Mutating a nanobody against a Vibrio MarR-family regulator

The target is a DNA-binding transcriptional regulator of the MarR family from Vibrio.

Target sequence: MKSSSIERHIAHLSQCLRETITTQMAKQHISLSFFQGLILLHIGEFERCTAHDLVVQTKKDKAQITRLVNELIELKMVVREKSQQDKRQSLLSLTDEGIVLFAQIKQLRAEIKQQMTQGLSDGQQQQLQQWLGVMERNLSH

Starting nanobody, numbered sequentially along the chain: QVQLVESGGGLVQVGGSLRLSCVVSGSDFSIYEIGWYRQAPGKRREMVADITFRGVTDYAGSVKGRFTISRDNAKKTSYLQMNNVKPEDTGVYYCRLEGRNGYWGQGTQVTVSS

Predicted complex (target, then binder):
């Protein structure tokens, strides 16, 4: 296998991570796609989550966000309500069933994070996060 | 119906220790990830630590190695042990049942003095 450059290494790692998360979700009988699970996580992490927040956080276009949100509503994991402060906005929140899946997905991702960072000290992990942040900012213009 | 009560805050000297508690009632505590957050005056509420329902922990970089989050499901309680506190740890500390909107307690004030 050729020695990978930084960008190829990041691409391979991203694919490995996505496959690992998807496999663990399937093993725990979580019948969501990778991106459905990701959207569920963002909705649960934000106090007043809108579709715009999801577009910003995931860098997916609005049509993709709308489709994923509607799928989660159909599965009864998410509810949509009009904002009392701005009736042009819809607020997204998790149902009781959605919260159970949220907690399960947070658990498996926490375990995967521990696995993938084995052999790295806390200082090395902090430095790596800073370097990844620099590269992200360089590409976000 | 769901209530969260934070306690254990107070005045503590730089380098000292403090243990915060969050007691939850009206819910099945054991299924939730629990988060601890803090808010300094004029600043946004920020995550400090969280703990999954099976006990996997994560910390903000600014507190890692000094703070320890734990949970006792039988007592429906999460703890935040704060060691070697610094002036920047001053603020109101809150716990949260992750995934639920609007489930915040009143918070407990921590003030670090030199």
């Amino acid at each position: 296998m050729k020695s990978s450059s930084i960008e190829r290494h990041i691409a391979h790692l991203s694919q490995c991570l996505r496959e690992t998360i998807t496999t663990q979700m399937a093993k725990q009988h979580i019948s969501l796609s990778f991106f459905q699970g990701l959207i569920l996580l963002h909705i649960g992490e934000f106090e007043r989550c809108t579709a715009h927040d999801l577009v910003v956080q995931t860098k997916k276009d609005k049509a993709q966000i709308t489709r994923l949100v509607n799928e989660l509503i159909e599965l009864k994991m998410v509810v949509r309500e009009k904002s009392q402060q701005d009736k042009r906005q819809s607020l997204l929140s998790l149902t009781d069933e959605g919260i159970v899946l949220f907690a399960q997905i947070k658990q498996l991702r926490a375990e995967i994070k521990q696995q993938m960072t084995q052999g790295l000290s806390d200082g090395q992990q902090q430095q790596l996060q800073q370097w990844l942040g620099v590269m992200e900012r360089n590409l976000s213009h | 119906q769901v209530q969260l009560v934070e306690s254990g805050g107070g005045l503590v000297q730089v380098g000292g220790s403090l243990r915060l508690s969050c007691v939850v009632s009206g819910s099945d505590f054991s299924i939730y990830e629990i988060g601890w957050y803090r808010q300094a005056p004029g600043k946004r509420r920020e995550m400090v630590a969280d703990i999954t329902f099976r006990g996997v922990t994560d910390y903000a970089g600014s507190v890692k190695g000094r703070f320890t989050i734990s949970r006792d499901n039988a007592k429906k309680t999460s703890y935040l042990q704060m060691n070697n506190v610094k002036p920047e740890d001053t603020g109101v500390y809150y716990c949260r049942l992750e995934g639920r909107n609007g489930y915040w307690g009143q918070g407990t004030q921590v003030t670090v003095s030199s």

All structures and effects on binding described here come from computation, and none has been measured.

The first round tests Gly99Leu in the nanobody's CDR3, where the glycine forms a backbone-to-backbone hydrogen bond with target Gly44. The variant is predicted to bind much more weakly, and the starting design remains the baseline. No reliable pose emerges, which suggests that such a close approach of the main chains leaves little room for a side chain.

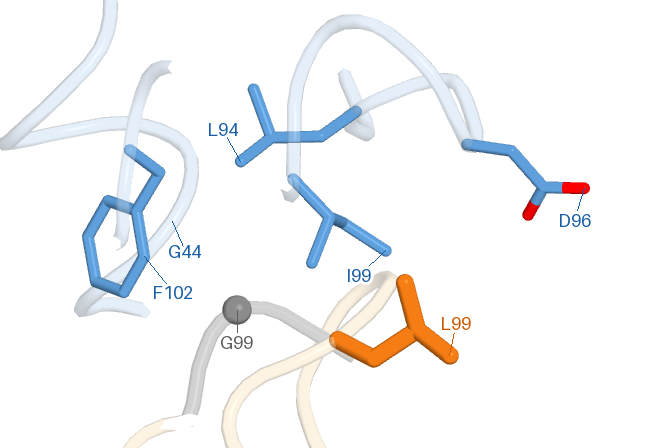
Gly99Leu overlaid on the earlier pose near target Gly44, Leu94, Asp96, Ile99 and Phe102, with the old residue gray, the new one orange and the target's residues blue. Dashes in these pictures mark polar contacts in a single prediction; the text counts only contacts that most of the models share.

Round two combines Glu33Ala + Arg54Lys. In CDR1, Glu33 forms a salt bridge with target Lys106, while in CDR2, Arg54 lies against target Gln107 and hydrogen-bonds to it through the backbone. The pair is predicted to bind more tightly and becomes the baseline. Lys54 keeps the arginine's contacts, and Ala33 still touches target Lys106, which now pairs with nanobody Asp50 and rests against nanobody Thr52. Removing the glutamate may free the lysine for a better arrangement, although neither mutation is tested alone.

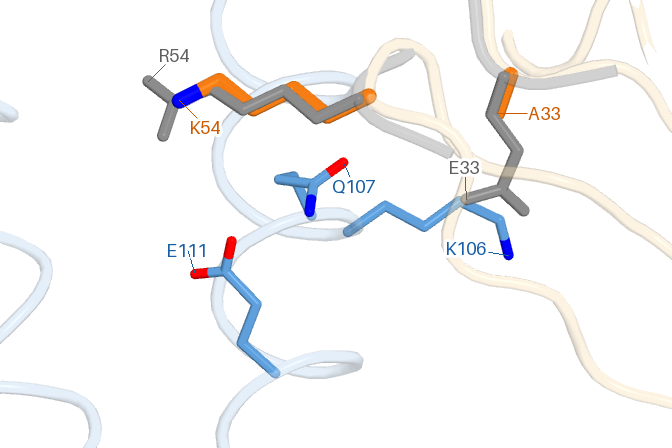
Glu33Ala + Arg54Lys with target Lys106, Gln107 and Glu111.

Round three makes Glu98Phe, replacing a CDR3 residue that leans on target Phe102. Predicted binding tightens, and the mutation is carried forward. The ring reaches target Glu45 and Lys106 as well as Phe102, and nanobody Ile31 and Arg100 gain contacts, though nanobody Arg96 loses its hydrogen bond to the backbone of target Gly44. A patch formed by an aromatic ring and the carbon stems of charged side chains probably suits phenylalanine better than a carboxylate.

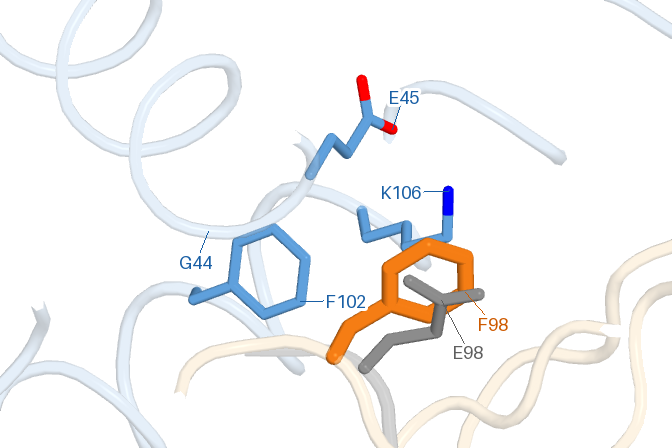
Glu98Phe with target Gly44, Glu45, Phe102 and Lys106.

Round four applies Asp50Asn + Phe53Met to CDR2, where Asp50 pairs with target Lys106 and Phe53 covers target Ala103 and Gln107. Much weaker binding is predicted, so the baseline stands. The variant cannot be placed with confidence. Neutral asparagine cannot form the salt bridge, which is a plausible cause, but the methionine may also contribute.

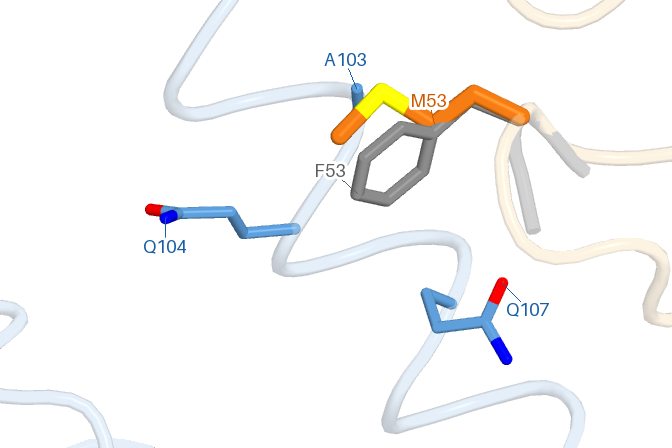
Phe53Met overlaid on the earlier pose near target Ala103, Gln104 and Gln107.

In round five, Phe98Tyr + Gly99Glu alters the ring that meets target Glu45, Phe102 and Lys106 and the glycine now bonded to the backbones of target Gly44 and Leu94. This design is predicted to bind far more weakly and is dropped. The pose shifts, leaving Tyr98 on target Phe102 and Ala103 and Glu99 grazing target Ile99. The nanobody's framework gains contacts while its CDR1 loses them. A side chain at position 99 may again obstruct the backbone pairing, though the tyrosine's share is unknown.

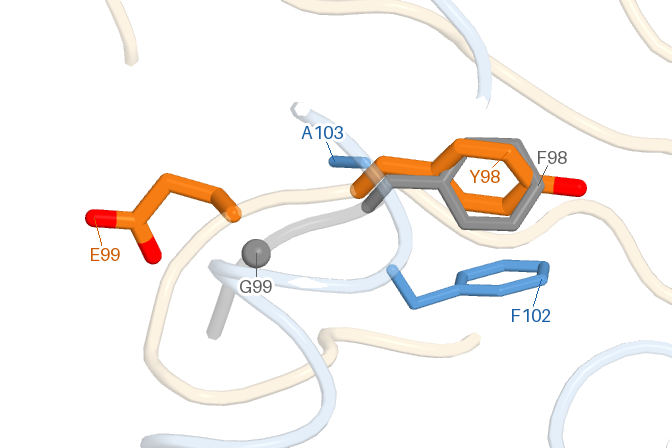
Phe98Tyr + Gly99Glu with target Phe102 and Ala103, the earlier nanobody overlaid on the new pose.

Round six changes only the salt-bridge partner of target Lys106, with Asp50Pro. The prediction is of much weaker binding, and the mutation is discarded. No dependable pose is found. Proline removes the charge and may also distort the nanobody's strand, so the loss cannot be assigned to the salt bridge alone.

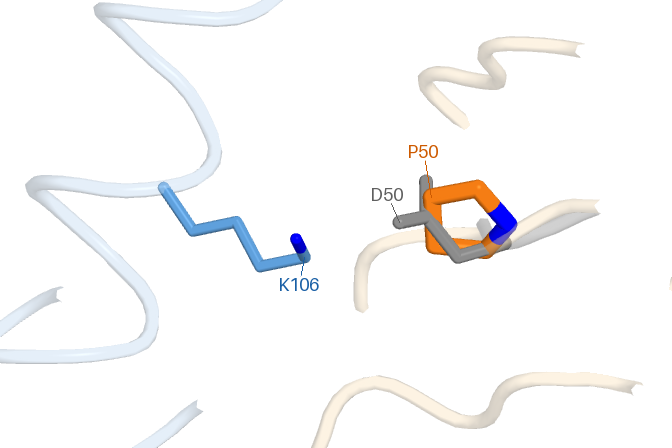
Asp50Pro overlaid on the earlier pose beside target Lys106.

Round seven, Phe98Asn, puts a small amide in place of the ring lying across target Glu45, Phe102 and Lys106. The baseline is retained, as the variant is predicted to bind much more weakly. Asn98 touches only target Phe102, and the contacts that nanobody Ile31 and Arg100 gained in round three disappear. The ring therefore seems both to cover the patch and to help seat the surrounding loops.

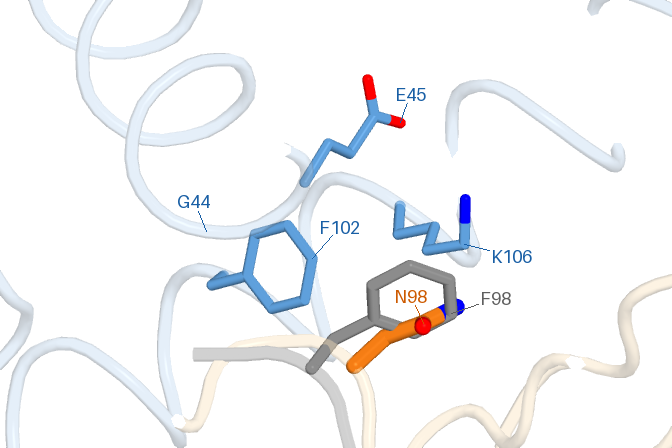
Phe98Asn with target Gly44, Glu45, Phe102 and Lys106.

Round eight tries Lys54Ser + Asn101Arg. Lys54 contacts target Gln107, and Asn101 in CDR3 rests against target Arg48 and hydrogen-bonds to its backbone. The combination is predicted to bind more weakly and is not kept. Ser54 hydrogen-bonds to target Gln107, while Arg101 forms a salt bridge with target Glu81 and contacts target Glu47, Leu91, Leu92 and Ser93. However, the Arg48 contact is gone, as is the salt bridge from nanobody Arg96 to target Glu47. The new interactions may not repay those displaced, although the serine could also matter.

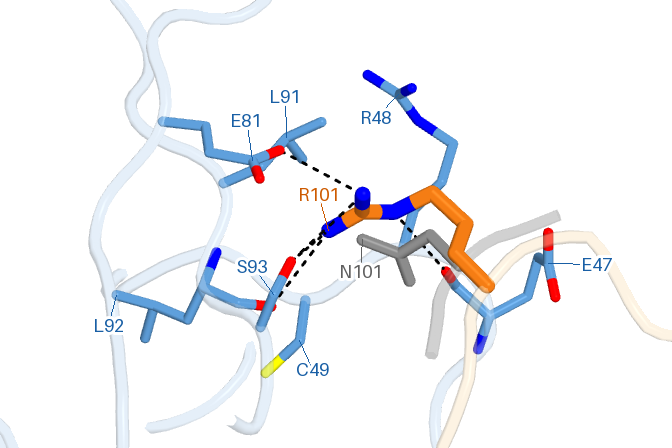
Asn101Arg with target Glu47, Arg48, Glu81 and Leu91 to Ser93.

Round nine introduces Phe98Trp + Gly102Ser in CDR3. Phe98 sits on target Glu45, Phe102 and Lys106, and Gly102 hydrogen-bonds through its backbone to target Glu47. Binding is predicted to be far weaker, leaving the baseline unchanged. Trp98 reaches the same residues as phenylalanine, but Ser102 makes no lasting contact. Nanobody Arg96 also loses its salt bridge to target Glu47, and nanobody Thr52 leaves target Lys106. Either the larger ring or the loss of glycine's flexibility could unsettle the fit.

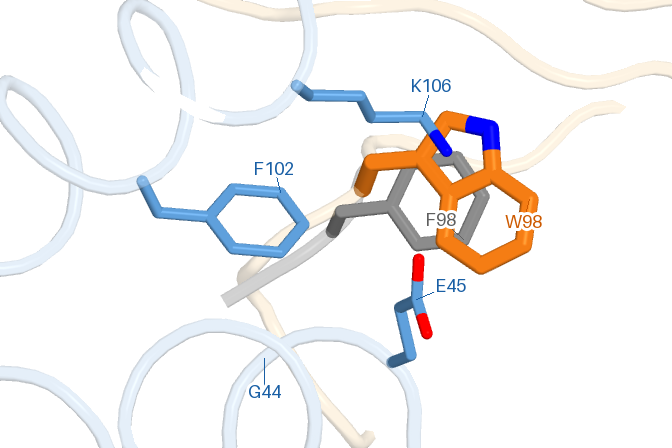
Phe98Trp with target Gly44, Glu45, Phe102 and Lys106.

Round ten brings Phe53Pro + Thr57Pro to CDR2, where Phe53 covers target Ala103 and Gln107 and Thr57 only brushes target Gln114. The variant is predicted to bind more tightly and takes over as the baseline. Pro53 keeps the contact with target Ala103, Pro57 skims target Ala110 and Gln114, and nanobody Asp50 settles against target Lys106. Nanobody Ala33, Lys54 and Val56 lose interactions, so the contacts do not readily explain the gain. One or both prolines may stiffen the loop in a useful shape.

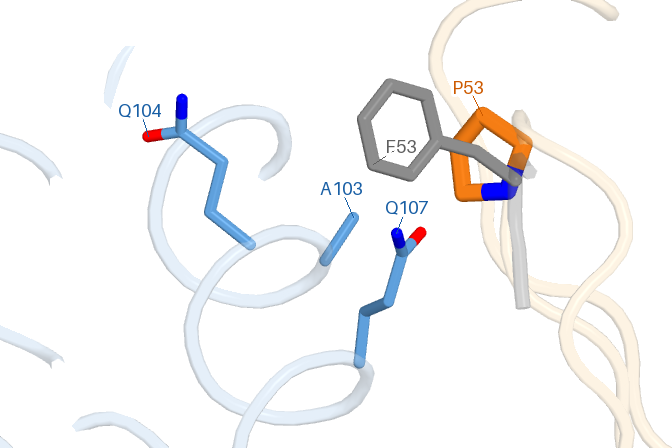
Phe53Pro with target Ala103, Gln104 and Gln107.

Round eleven pairs Val56Leu + Phe98Ile, changing the CDR2 valine on target Gln107 and the ring on target Glu45, Phe102 and Lys106. Predicted binding weakens, and both mutations are set aside. Leu56 extends to target Ala110 and Glu111, but Ile98 touches only target Phe102, and nanobody Gly99 loses its bond to target Leu94. Hydrophobicity without the breadth of a ring may be insufficient at position 98, though the leucine's effect cannot be separated.

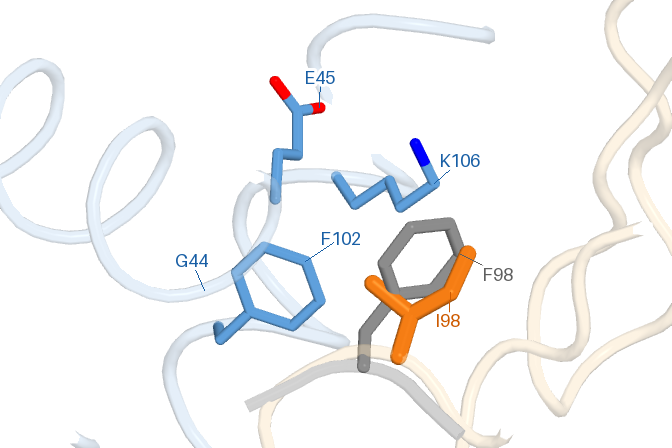
Phe98Ile with target Gly44, Glu45, Phe102 and Lys106.

Round twelve examines Thr52His in CDR2. The threonine nestles against target Lys106 and Gln107 and hydrogen-bonds to the latter. With histidine, the nanobody is predicted to bind much more weakly, so the threonine stays. The model yields no trustworthy pose, perhaps because the imidazole is too bulky for a site so close to the target's helix.

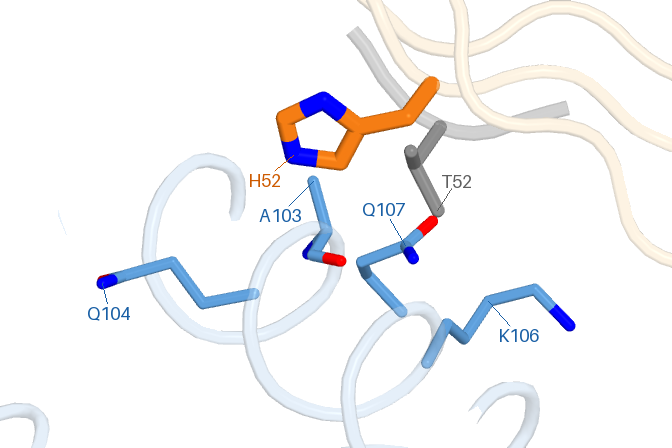
Thr52His overlaid on the earlier pose near target Ala103, Gln104, Lys106 and Gln107.

In round thirteen, Asn101Gln lengthens the side chain that lies against target Arg48 and bonds to its backbone. Weaker binding is predicted, and the baseline holds. Gln101 makes only glancing contacts, while nanobody Arg96, Gly102 and Trp104 all lose polar interactions with target Glu47. An extra methylene apparently misplaces the amide and disturbs the neighboring network.

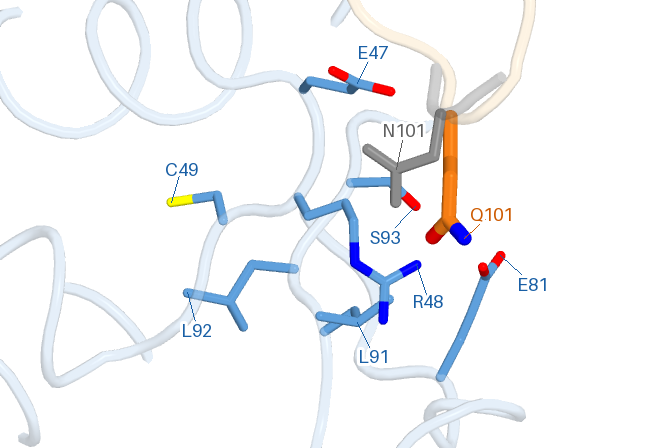
Asn101Gln with target Glu47, Arg48, Glu81 and Leu91.

Round fourteen makes Tyr32Ser + Arg96His. Tyr32 in CDR1 rests on target Ile99, and Arg96 in CDR3 bonds to the backbone of target Glu45 and forms a salt bridge with target Glu47. The pair is predicted to bind far more weakly and goes no further. Its pose is unresolved. Serine offers little nonpolar surface, and histidine lacks arginine's reach and dependable charge, so either could be responsible.

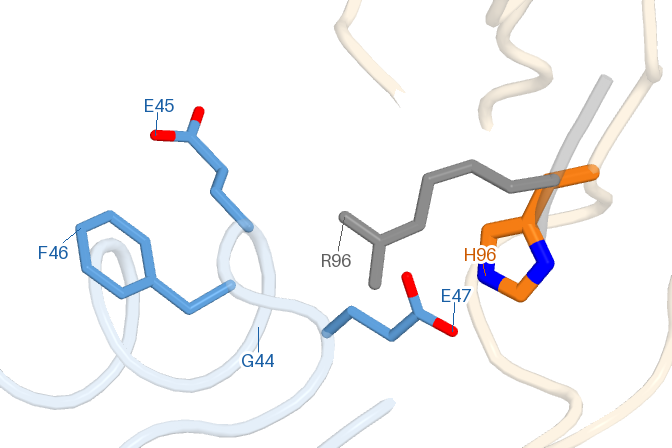
Arg96His overlaid on the earlier pose near target Gly44 to Glu47.

Round fifteen tests Phe98Ser, again replacing the ring against target Glu45, Phe102 and Lys106. Predicted binding is much weaker, and phenylalanine is kept. Ser98 retains only target Phe102, and new contacts from nanobody Arg96 and Asn101 to target Glu47 evidently do not compensate. Like asparagine, serine is probably too small and polar to cover the patch.

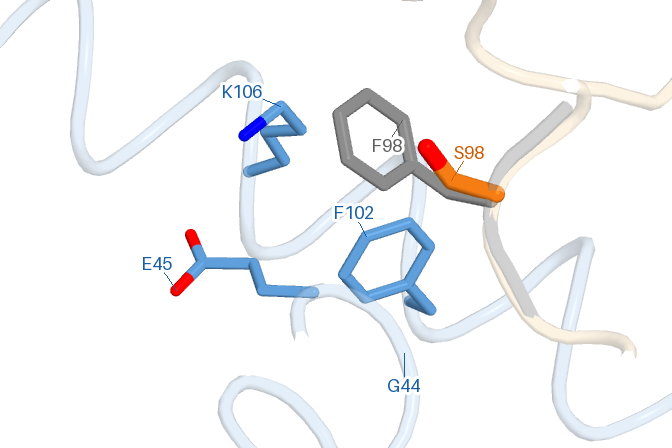
Phe98Ser with target Gly44, Glu45, Phe102 and Lys106.

Round sixteen combines Asp50Glu + Thr52Val. Both original residues touch target Lys106, Asp50 through a salt bridge, and Thr52 also hydrogen-bonds to target Gln107. The result is predicted to bind more weakly and is not adopted. Glu50 preserves the salt bridge but brings its charge near target Glu45, while Val52 adds contact with target Ala110 but has no hydroxyl for Gln107. Repulsion, the missing hydrogen bond or both could account for the decline.

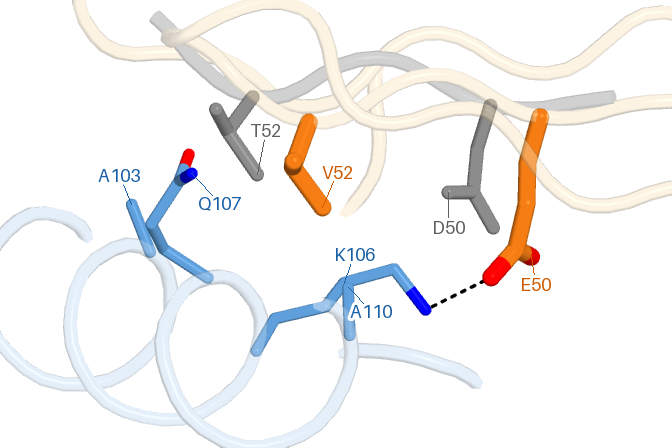
Asp50Glu + Thr52Val with target Ala103, Lys106, Gln107 and Ala110.

Round seventeen applies Asn101Tyr + Gly102Ser to the residues that hydrogen-bond with target Arg48 and Glu47, respectively. This variant is predicted to bind more weakly, and the baseline remains. Tyr101 just reaches target Glu81, and Ser102 touches target Glu47 without the backbone bond. Nanobody Arg100 gains a salt bridge to target Glu81, but nanobody Arg96 loses its own to target Glu47. As in the other variants at these positions, disruption around that glutamate is a likely cost.

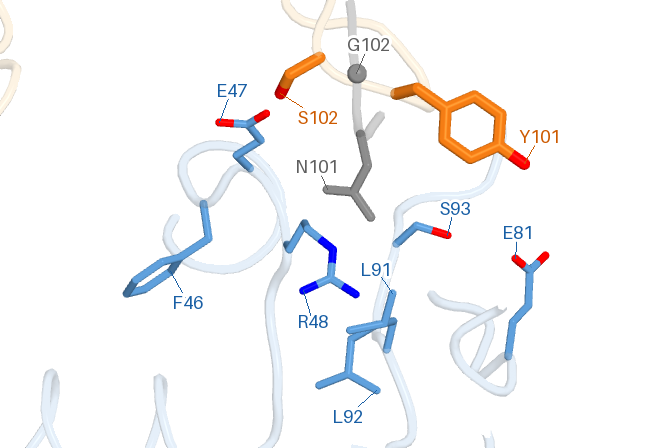
Asn101Tyr + Gly102Ser with target Phe46 to Arg48, Glu81 and Leu91 to Ser93.

The best design overall is that of round ten, carrying Glu33Ala + Phe53Pro + Arg54Lys + Thr57Pro + Glu98Phe. It is predicted to bind much more tightly than the starting nanobody, with a confidently modelled interface.

Final sequence: QVQLVESGGGLVQVGGSLRLSCVVSGSDFSIYAIGWYRQAPGKRREMVADITPKGVPDYAGSVKGRFTISRDNAKKTSYLQMNNVKPEDTGVYYCRLFGRNGYWGQGTQVTVSS

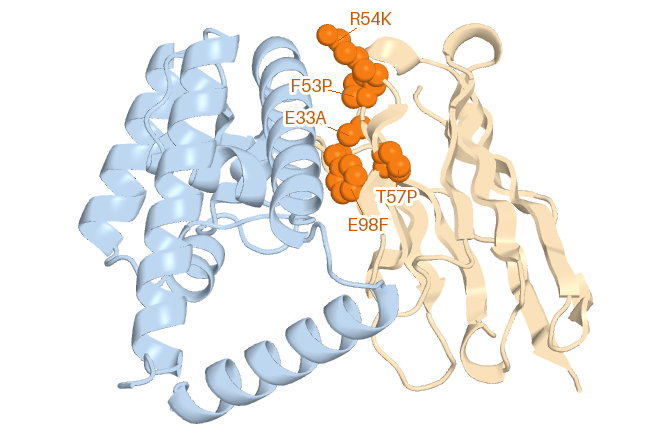
The final complex, with the target pale blue, the nanobody pale orange and the side chains that differ from the start as orange spheres.

Against this target, the predictions favor a CDR3 with phenylalanine at position 98, spanning target Glu45, Phe102 and Lys106, and glycine at 99, pairing with the backbones of target Gly44 and Leu94. They also favor a short amide at 101 for target Arg48, and keeping nanobody Arg96, Gly102 and Trp104 around target Glu47. In CDR2, they prefer a short acid at 50 for target Lys106 and a small hydroxyl-bearing residue at 52 for target Gln107. Prolines at 53 and 57 are favored as a pair, as are Ala33 and Lys54. The modelled interface also uses nanobody Ile31 and Tyr32 on target Ile99, and salt bridges from nanobody Asp58, Lys64 and Arg100 to target Lys113, Asp122 and Asp96, respectively, though none is tested in isolation. The predictions argue against small polar residues at 98, side chains at 99, bulk at 52, loss of the acid at 50, and longer residues at 101, whose new contacts come at the expense of the network around target Glu47.